# Side-chain replacements in a minibinder against a bacterial tRNA methyltransferase domain protein

The target, a bacterial tRNA (guanine-N(1)-)-methyltransferase C-terminal domain-containing protein: MSTPVAVALVHYPIVDRRGDTVSTAVTNLDLHDIARTARTYGVDRFYVITPVVEQQTLVRRILAHWHEGHGAAYNPHRGEALSLIRVVASLDEALADWRSFAGPTAEPVLTGASRTDGIGVDACRALLDKIPLMLVFGTGWGLAPELFECGWKVLEPIRGRGVYNHLPVRAAAAIILDRLLGTSA

The starting binder, a 68-residue minibinder: QSAAEKDEELEAMHAELTAMALNGATSEELKERYNDFVENFSFSSEDDEEFLKSYYEVLLGFIEDREQ

Folding the sequences together gives this model.
Amino acid sequence: MSTPVAVALVHYPIVDRRGDTVSTAVTNLDLHDIARTARTYGVDRFYVITPVVEQQTLVRRILAHWHEGHGAAYNPHRGEALSLIRVVASLDEALADWRSFAGPTAEPVLTGASRTDGIGVDACRALLDKIPLMLVFGTGWGLAPELFECGWKVLEPIRGRGVYNHLPVRAAAAIILDRLLGTSA
Amino acid sequence: QSAAEKDEELEAMHAELTAMALNGATSEELKERYNDFVENFSFSSEDDEEFLKSYYEVLLGFIEDREQ
């Protein structure tokens, strides 16, 4: 019925405080909190993007623990949410997998707190009515600038009543998912 | 200590254990840090305690595989 939606959490390429391109480390809380939020809003895939093999291995161990291990017995709702996760080495790999699942018209939509451009929520909802989207979130100090040069759409940043705009990625994902997919909107 | 401060401290602990595992900590170092935290921290719920314990077990296995 509804058009498929994916979330992608990017650990590379990311900028650090100095503006240098880096890889950031996966966090247990980001994985669990974003997966649970994504499951709540009916997201079809949650891509965790890192080229660092050691971190891919760590994520897969987390998934296994909650799918078949001690965690599965303790709280099966976490395993249900984590089942959305696909660990991939790059954004290109995530998009290829997403297009194989959701269709060739699927497109990424980039986010970033420091952006001054982008389509609004209403425009993004209208786009989602027509094509599957992958909502792309950065860690650290944000997605690397080269990603914004790929011709993909950008979602306008979340704005509060003041000038402070430094939401943790878990919160940014929850707010954006609610604005795009929430039933009371 | 407020509930928000406890949540922040617990989140920091998850991150600290992750950093230890990814930066070459031994299984003995991970066990010592985890046990010290659990001994000195008042968890708000059994769910929070089990969540950290589960993650500790994942990280311990990850490190032990590297050590062997």
């Amino acid at each position: 019925m509804s058009t498929p939606v994916a979330v992608a959490l990017v650990h590379y390429p990311i900028v650090d405080r100095r503006g240098d391109t880096v890889s950031t480390a996966v966090t247990n809380l980001d994985l669990h909190d974003i997966a649970r939020t994504a499951r709540t809003y009916g997201v079809d895939r949650f891509y965790v993007i890192t080229p660092v093999v050691e971190q891919q291995t760590l994520v897969r161990r987390i998934l296994a623990h909650w799918h078949e291990g001690h965690g599965a017995a303790y709280n099966p709702h976490r395993g249900e949410a984590l089942s959305l996760i696909r660990v991939v080495a790059s954004l290109d790999e995530a998009l290829a997998d997403w297009r194989s699942f959701a269709g060739p018209t699927a497109e990424p939509v980039l986010t970033g707190a420091s952006r001054t451009d982008g389509i609004g929520v209403d425009a993004c909802r209208a786009l989602l009515d027509k094509i599957p989207l992958m909502l792309v979130f950065g860690t650290g100090w944000g997605l690397a600038p080269e990603l914004f040069e790929c011709g993909w759409k950008v979602l306008e940043p979340i704005r509060g009543r003041g000038v402070y705009n430094h939401l943790p990625v878990r919160a940014a994902a929850a707010i954006i998912l609610d604005r795009l997919l929430g039933t009371s909107a | 200590q407020s509930a928000a401060e406890k949540d922040e401290e617990l989140e920091a602990m998850h991150a600290e254990l992750t950093a230890m595992a990814l930066n070459g900590a031994t299984s003995e170092e991970l066990k010592e840090r985890y046990n010290d935290f659990v001994e000195n921290f008042s968890f708000s719920s059994e769910d929070d305690e089990e969540f950290l314990k589960s993650y500790y077990e994942v990280l311990l296995g990850f490190i032990e595989d590297r050590e062997q």

The site on the target comprised a loop at Ala25 to Thr27, helical residues Asn28, Leu29 and His32, a largely helical stretch from Glu54 to Arg78, and Arg170. The binder faced it with helices 1 and 3. All structures and outcomes here were computed, and none was tested experimentally.

Each candidate was made from, and compared with, the best design so far, called the parent. Residues being replaced are always the binder's.

## p.Leu22His/p.Glu50Gln

Predicted binding deteriorated after p.Leu22His/p.Glu50Gln. In helix 1, Leu22 had packed against target Glu54 and Gln55, whereas histidine offered a hydrogen bond to Gln55 instead. Position 50, in helix 3, rested on target Tyr74 either way. Binder His14 also lost its packing on target Leu29. The polar bond may have been poor compensation for leucine's nonpolar surface, though neither replacement was isolated. The parent stayed.

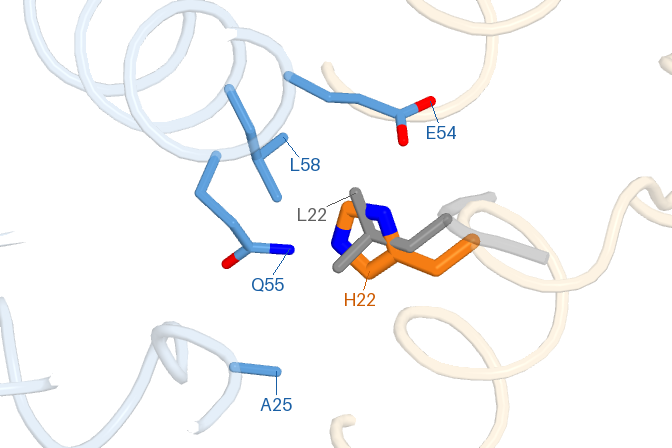
Close-up of p.Leu22His with target Ala25, Glu54, Gln55 and Leu58; in close-ups, the old side chain is gray, the new one orange and the target's residues blue. Dashes in these pictures mark polar contacts in a single prediction; a bond that most other predictions lack is treated as absent in the text.

## p.Glu57Gln

The p.Glu57Gln variant's modelled affinity seemed about the same as the parent's. Both side chains only grazed target His65 and His70 from helix 3, so the charge apparently mattered little there. Glu57 was retained.

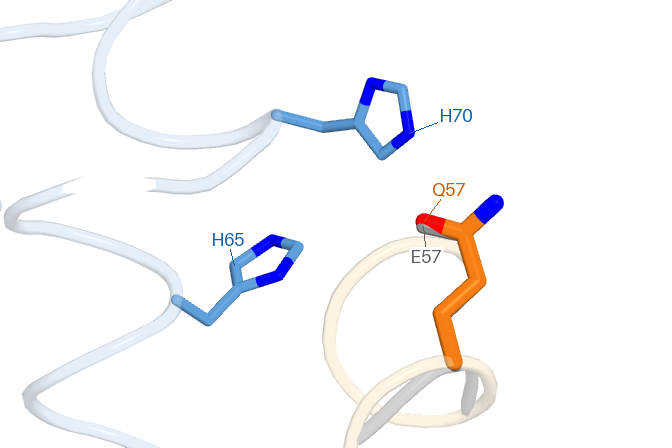
Position 57 in p.Glu57Gln, with target His65 and His70.

## p.Tyr55His

In the prediction, p.Tyr55His appeared to improve binding. Tyr55, in helix 3, had lain against target Asn28 and Ile62. Histidine gave up Ile62 but both packed on Asn28 and hydrogen-bonded to it, while binder Leu22 shifted from target Glu54 to Leu58. A smaller ring with polar nitrogens plausibly suited the asparagine's amide better. This candidate became the parent.

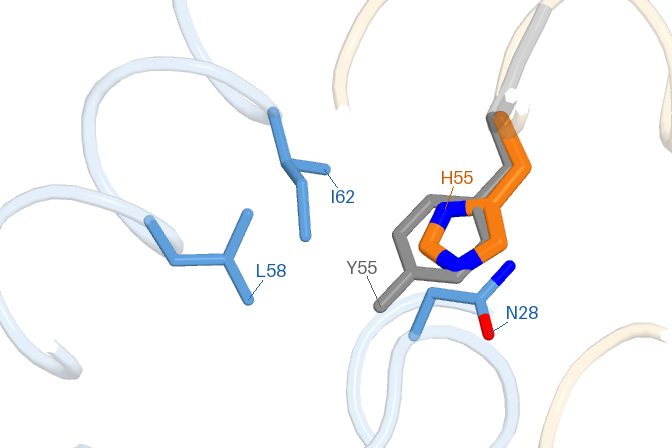
The p.Tyr55His replacement beside target Asn28, Leu58 and Ile62.

## p.His55Asn

The computed verdict on p.His55Asn was that it probably made a much worse binder. Asparagine kept both the packing and the hydrogen bond with target Asn28, so its own contacts did not explain the drop. Elsewhere, binder His14 lost its hydrogen bond to Asn28, and binder Leu22 picked up target Ala25. Perhaps the ring at 55 had helped keep Asn28 aligned with His14. His55 stayed.

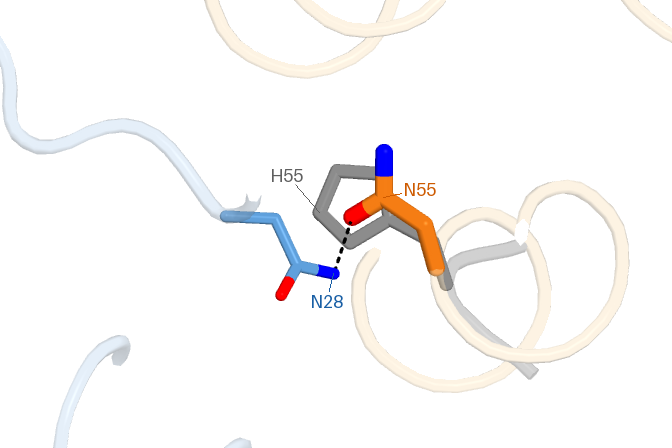
The p.His55Asn replacement next to target Asn28.

## p.Met13Gln/p.Phe51Leu

As a variant of the parent, p.Met13Gln/p.Phe51Leu was predicted to bind about equally well. Position 13, in helix 1, made no lasting contact before or after. Phe51, in helix 3, had sat among target Leu29, His32, Trp66 and Arg78; leucine reached all but Leu29.

Binder Asp47 traded a hydrogen bond with target Tyr74 for a salt bridge with Arg78, which may have offset some losses. Binder His55 lost its hydrogen bond to target Asn28, and binder Leu22 its contact with target Leu58. Neither replacement was kept.

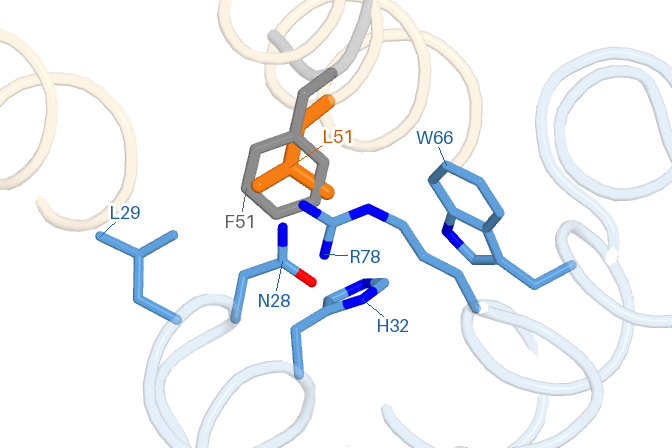
Close-up of p.Phe51Leu among target Asn28, Leu29, His32, Trp66 and Arg78.

## p.Glu46Pro/p.Leu59Met

Taken as a pair, p.Glu46Pro/p.Leu59Met appeared to disfavor binding in the model. In helix 3, position 46 still only brushed target Tyr74, and methionine packed on target Leu58 as leucine had. Binder Leu22 even regained target Glu54, and the backbone of binder Gly61 gained a hydrogen bond to target Arg61. The contacts left the decline unexplained; proline's rigidity or methionine's flexibility could have contributed. The parent was unchanged.

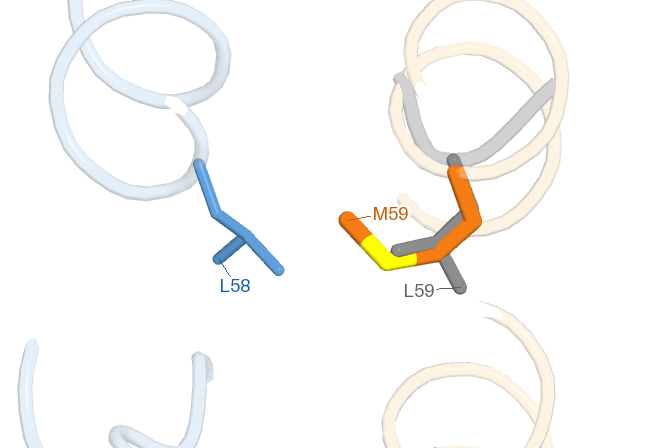
The p.Leu59Met replacement against target Leu58.

## p.Glu11Asp/p.Glu57Leu

Predicted binding remained comparable after p.Glu11Asp/p.Glu57Leu. In helix 1, the shorter aspartate kept Glu11's packing on target Leu29 but not its salt bridge to target Arg170. Binder His14 also slipped off Leu29. Leu57 packed on target His65, which glutamate had scarcely reached. Either gains and losses balanced or these contacts counted for little. The pair was not carried forward.

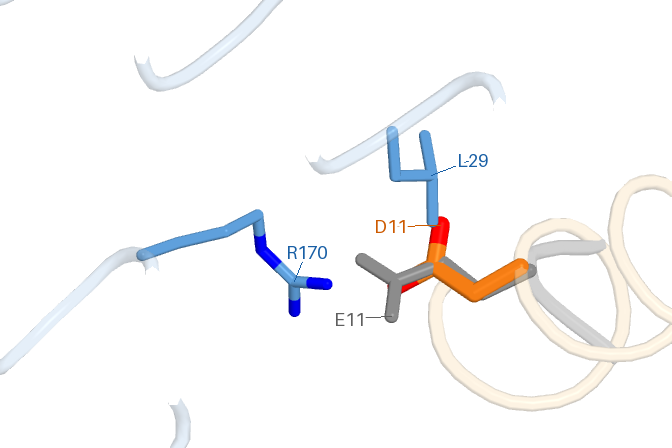
Position 11 in p.Glu11Asp, with target Leu29 and Arg170.

## p.Leu22Gln/p.Ser54Ala

The expected affinity of p.Leu22Gln/p.Ser54Ala was far lower than the parent's, and the binder could not be placed reliably. Leu22 had packed on target Gln55 and Leu58. Ser54, in helix 3, had hydrogen-bonded to target His65 and packed on His65 and Trp66. Glutamine made the first position polar and alanine removed the second's hydroxyl, so either might have been responsible. Both were discarded.

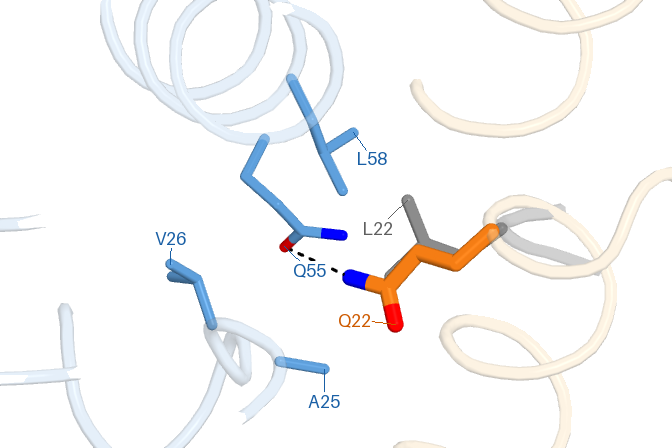
Close-up of p.Leu22Gln with target Ala25, Val26, Gln55 and Leu58.

## p.His14Gln/p.Glu50Gln

By computation, p.His14Gln/p.Glu50Gln appeared to impair binding severely. His14, in helix 1, had hydrogen-bonded to target Asn28 and packed on Leu29; glutamine hardly met either. Gln50 stayed on target Tyr74, while binder Ser54 lost its hydrogen bond to target His65. Position 14 was the likelier cause, since a flexible amide may not reproduce a ring's fit. The parent remained.

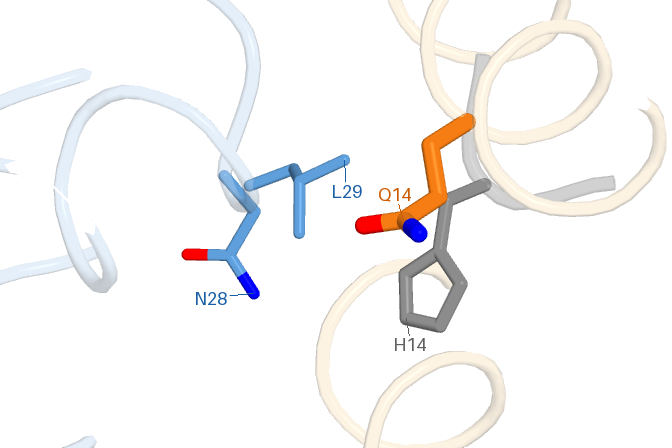
The p.His14Gln replacement beside target Asn28 and Leu29.

## p.Leu22Gln/p.Val58Phe

The prediction marked p.Leu22Gln/p.Val58Phe as probably a far worse binder, with no trustworthy bound arrangement. Leu22 had lain on target Gln55 and Leu58, and Val58, in helix 3, against target Arg61, Ile62 and His65. Phenylalanine may have been too bulky there, but glutamine at 22 had already featured in a similar result, so crowding was unproven. Neither was adopted.

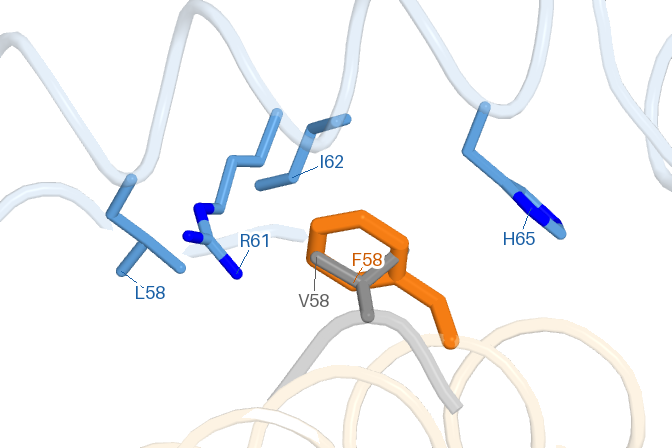
Close-up of p.Val58Phe among target Leu58, Arg61, Ile62 and His65.

## p.Glu50Gln/p.Ser54Gln

Relative to the parent, p.Glu50Gln/p.Ser54Gln was a stronger predicted binder. Gln54 preserved serine's hydrogen bond to target His65 and its packing on His65 and Trp66. It also reached target His70 and hydrogen-bonded to the backbone of target Gly71. Position 50 remained on target Tyr74. The longer polar side chain at 54 offered the readiest explanation, although it was not tested alone. Both replacements entered the new parent.

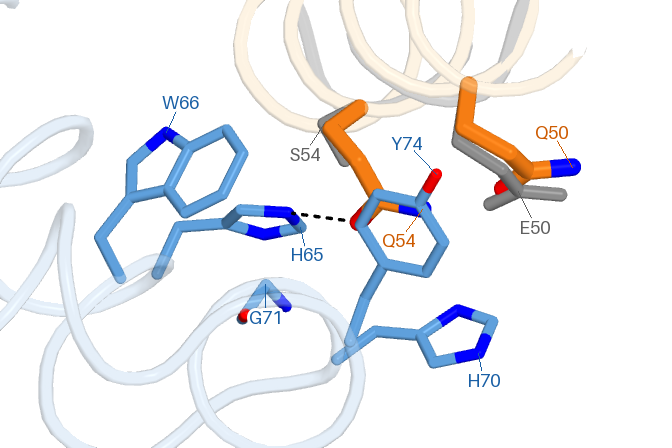
The p.Glu50Gln/p.Ser54Gln pair with target His65, Trp66, His70, Gly71 and Tyr74.

## p.Tyr56Phe

On its own, p.Tyr56Phe appeared neutral for modelled binding. This helix 3 position had no persistent target contact with either ring, so the hydroxyl presumably added nothing to the interface. Tyr56 was kept.

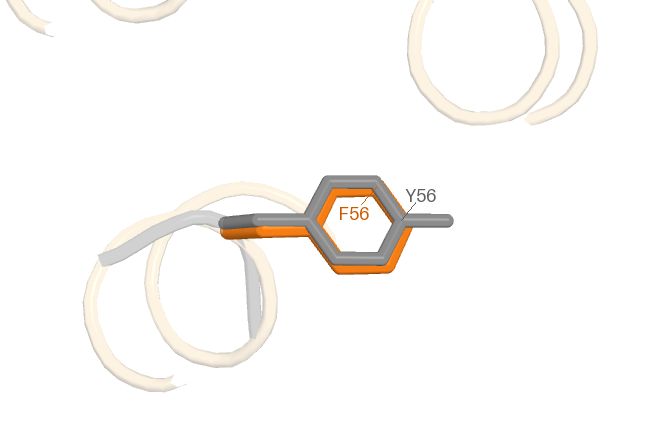
The p.Tyr56Phe replacement, with no target residue near enough to draw.

## p.His14Phe/p.Gln50Glu

Computed binding deteriorated sharply after p.His14Phe/p.Gln50Glu. Phenylalanine could not supply His14's hydrogen bond to target Asn28 and made only glancing contact with Asn28 and Leu29. The restored Glu50 packed on target Tyr74 as glutamine had. Together with the Gln14 candidate, this suggested that position 14 needed histidine's combination of shape and polarity, though position 50 changed both times. The parent stood.

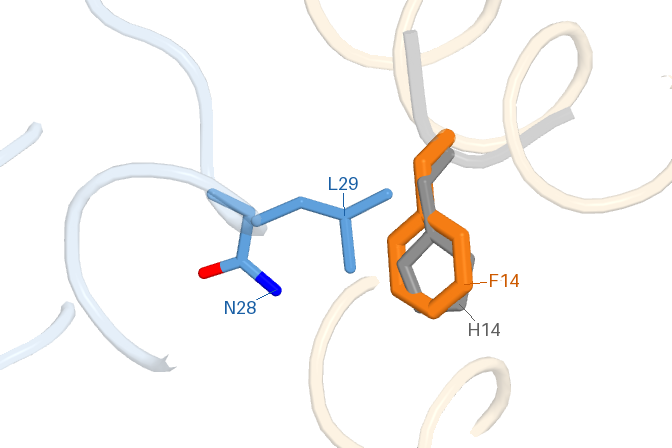
Position 14 in p.His14Phe, with target Asn28 and Leu29.

## p.Phe51Asp

The p.Phe51Asp variant's predicted affinity was much lower than the parent's. Aspartate formed a salt bridge with target Arg78 but gave up the ring's packing on target Leu29, His32, Trp66 and Arg78. A small charged group was apparently no substitute for nonpolar bulk in this pocket. Phe51 stayed.

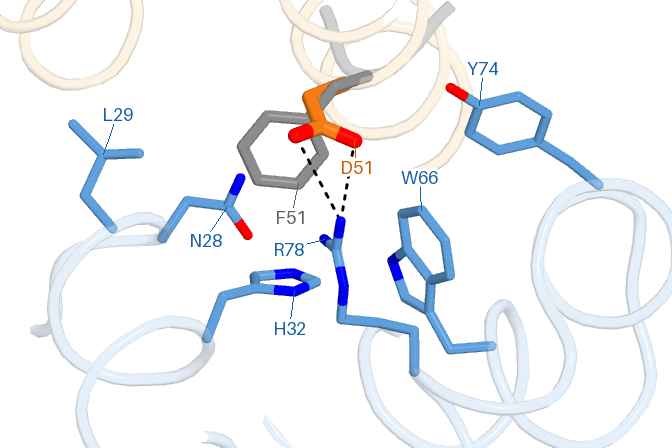
Close-up of p.Phe51Asp among target Asn28, Leu29, His32, Trp66, Tyr74 and Arg78.

## p.Asp7Ala

In the model, p.Asp7Ala appeared to have essentially no effect on binding. Neither side chain engaged the target consistently from this point in helix 1, which fitted the result. Asp7 was retained.

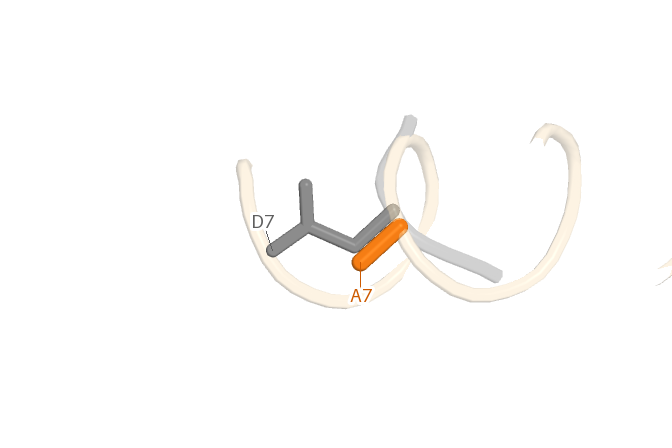
The p.Asp7Ala replacement, with no target residue within drawing range.

## p.Ala15Asn/p.Val58Ile

The computed assessment of p.Ala15Asn/p.Val58Ile was that it probably gave a better binder. In helix 1, Asn15 just brushed target Thr27, where alanine had made no regular contact. Ile58 met the same target residues as valine: Arg61, Ile62 and His65. Its extra carbon may have filled that space more snugly, but the contacts did not settle which replacement helped. Binder Glu57 lost a hydrogen bond to target His70. This candidate became the parent.

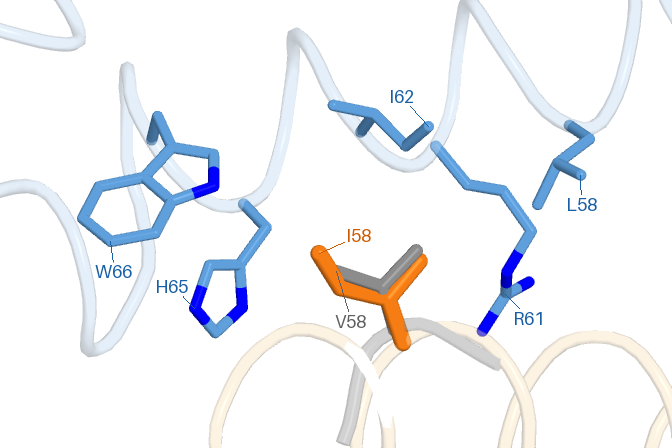
The p.Val58Ile replacement among target Leu58, Arg61, Ile62, His65 and Trp66.

## p.Glu11Trp/p.Phe51Leu

Against this parent, p.Glu11Trp/p.Phe51Leu was expected to be a far weaker binder. Trp11 packed on target Asn28 and Leu29 but forfeited the salt bridge to target Arg170. Leu51 kept target Trp66 and Arg78 while losing Leu29 and His32, and binder His14 also left Leu29. Leu51 and loss of that salt bridge had each been tolerated in earlier candidates, so tryptophan's bulk, or the combination, may have disrupted packing around Leu29. The parent was kept.

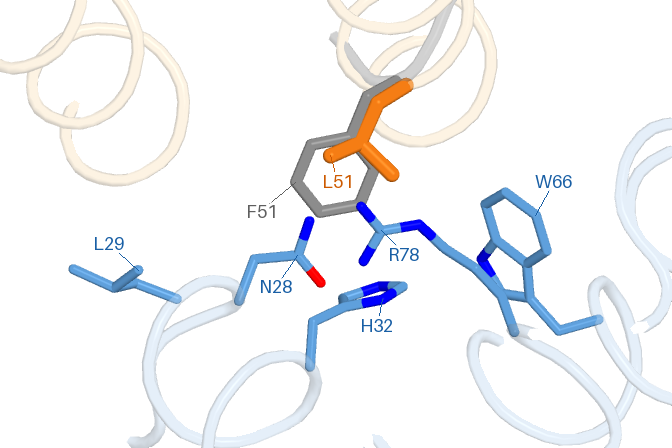
Position 51 in p.Phe51Leu, with target Asn28, Leu29, His32, Trp66 and Arg78.

## The resulting design

The best design overall carried p.Ala15Asn/p.Glu50Gln/p.Ser54Gln/p.Tyr55His/p.Val58Ile. It was predicted to bind far better than the starting binder, with a confidently modelled interface.

Its sequence: QSAAEKDEELEAMHNELTAMALNGATSEELKERYNDFVENFSFSSEDDEQFLKQHYEILLGFIEDREQ

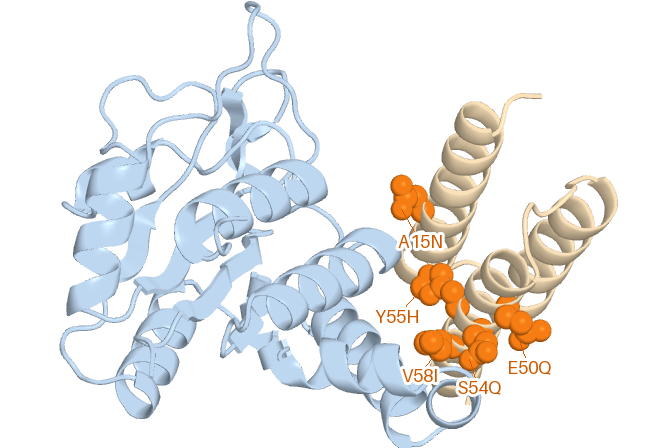
The whole final complex, with the target pale blue, the binder pale orange and side chains differing from the start as orange spheres.

## What the predictions favored for this target

Around target Asn28, the predictions favored histidines at binder positions 14 and 55, each combining a ring with hydrogen bonding. Target Leu29, His32, Trp66 and Arg78 suited a large hydrophobic residue at binder 51: phenylalanine, with leucine tolerated in one setting.

The favored designs had leucine at binder 22, against target Gln55 and Leu58, and a branched aliphatic residue, ultimately isoleucine, at 58, against target Arg61, Ile62 and His65. At binder 54, glutamine bridged target His65 and the Gly71 backbone.

Binder Leu59 and Phe62 packed on target Leu58, binder Asp47 and Gln50 met target Tyr74, and binder Glu11 and Asp65 paired with target Arg170 and Arg61, respectively. Their individual worth was not established. Binder positions 7, 13, 56 and 57 seemed tolerant of the replacements tried.

The clearest choices to avoid, according to the predictions, were Asp51 and Asn55 in the binder. Paired replacements also argued, less directly, against polar residues at 22, replacing His14, and introducing Trp11, Pro46, Ala54, Phe58 or Met59.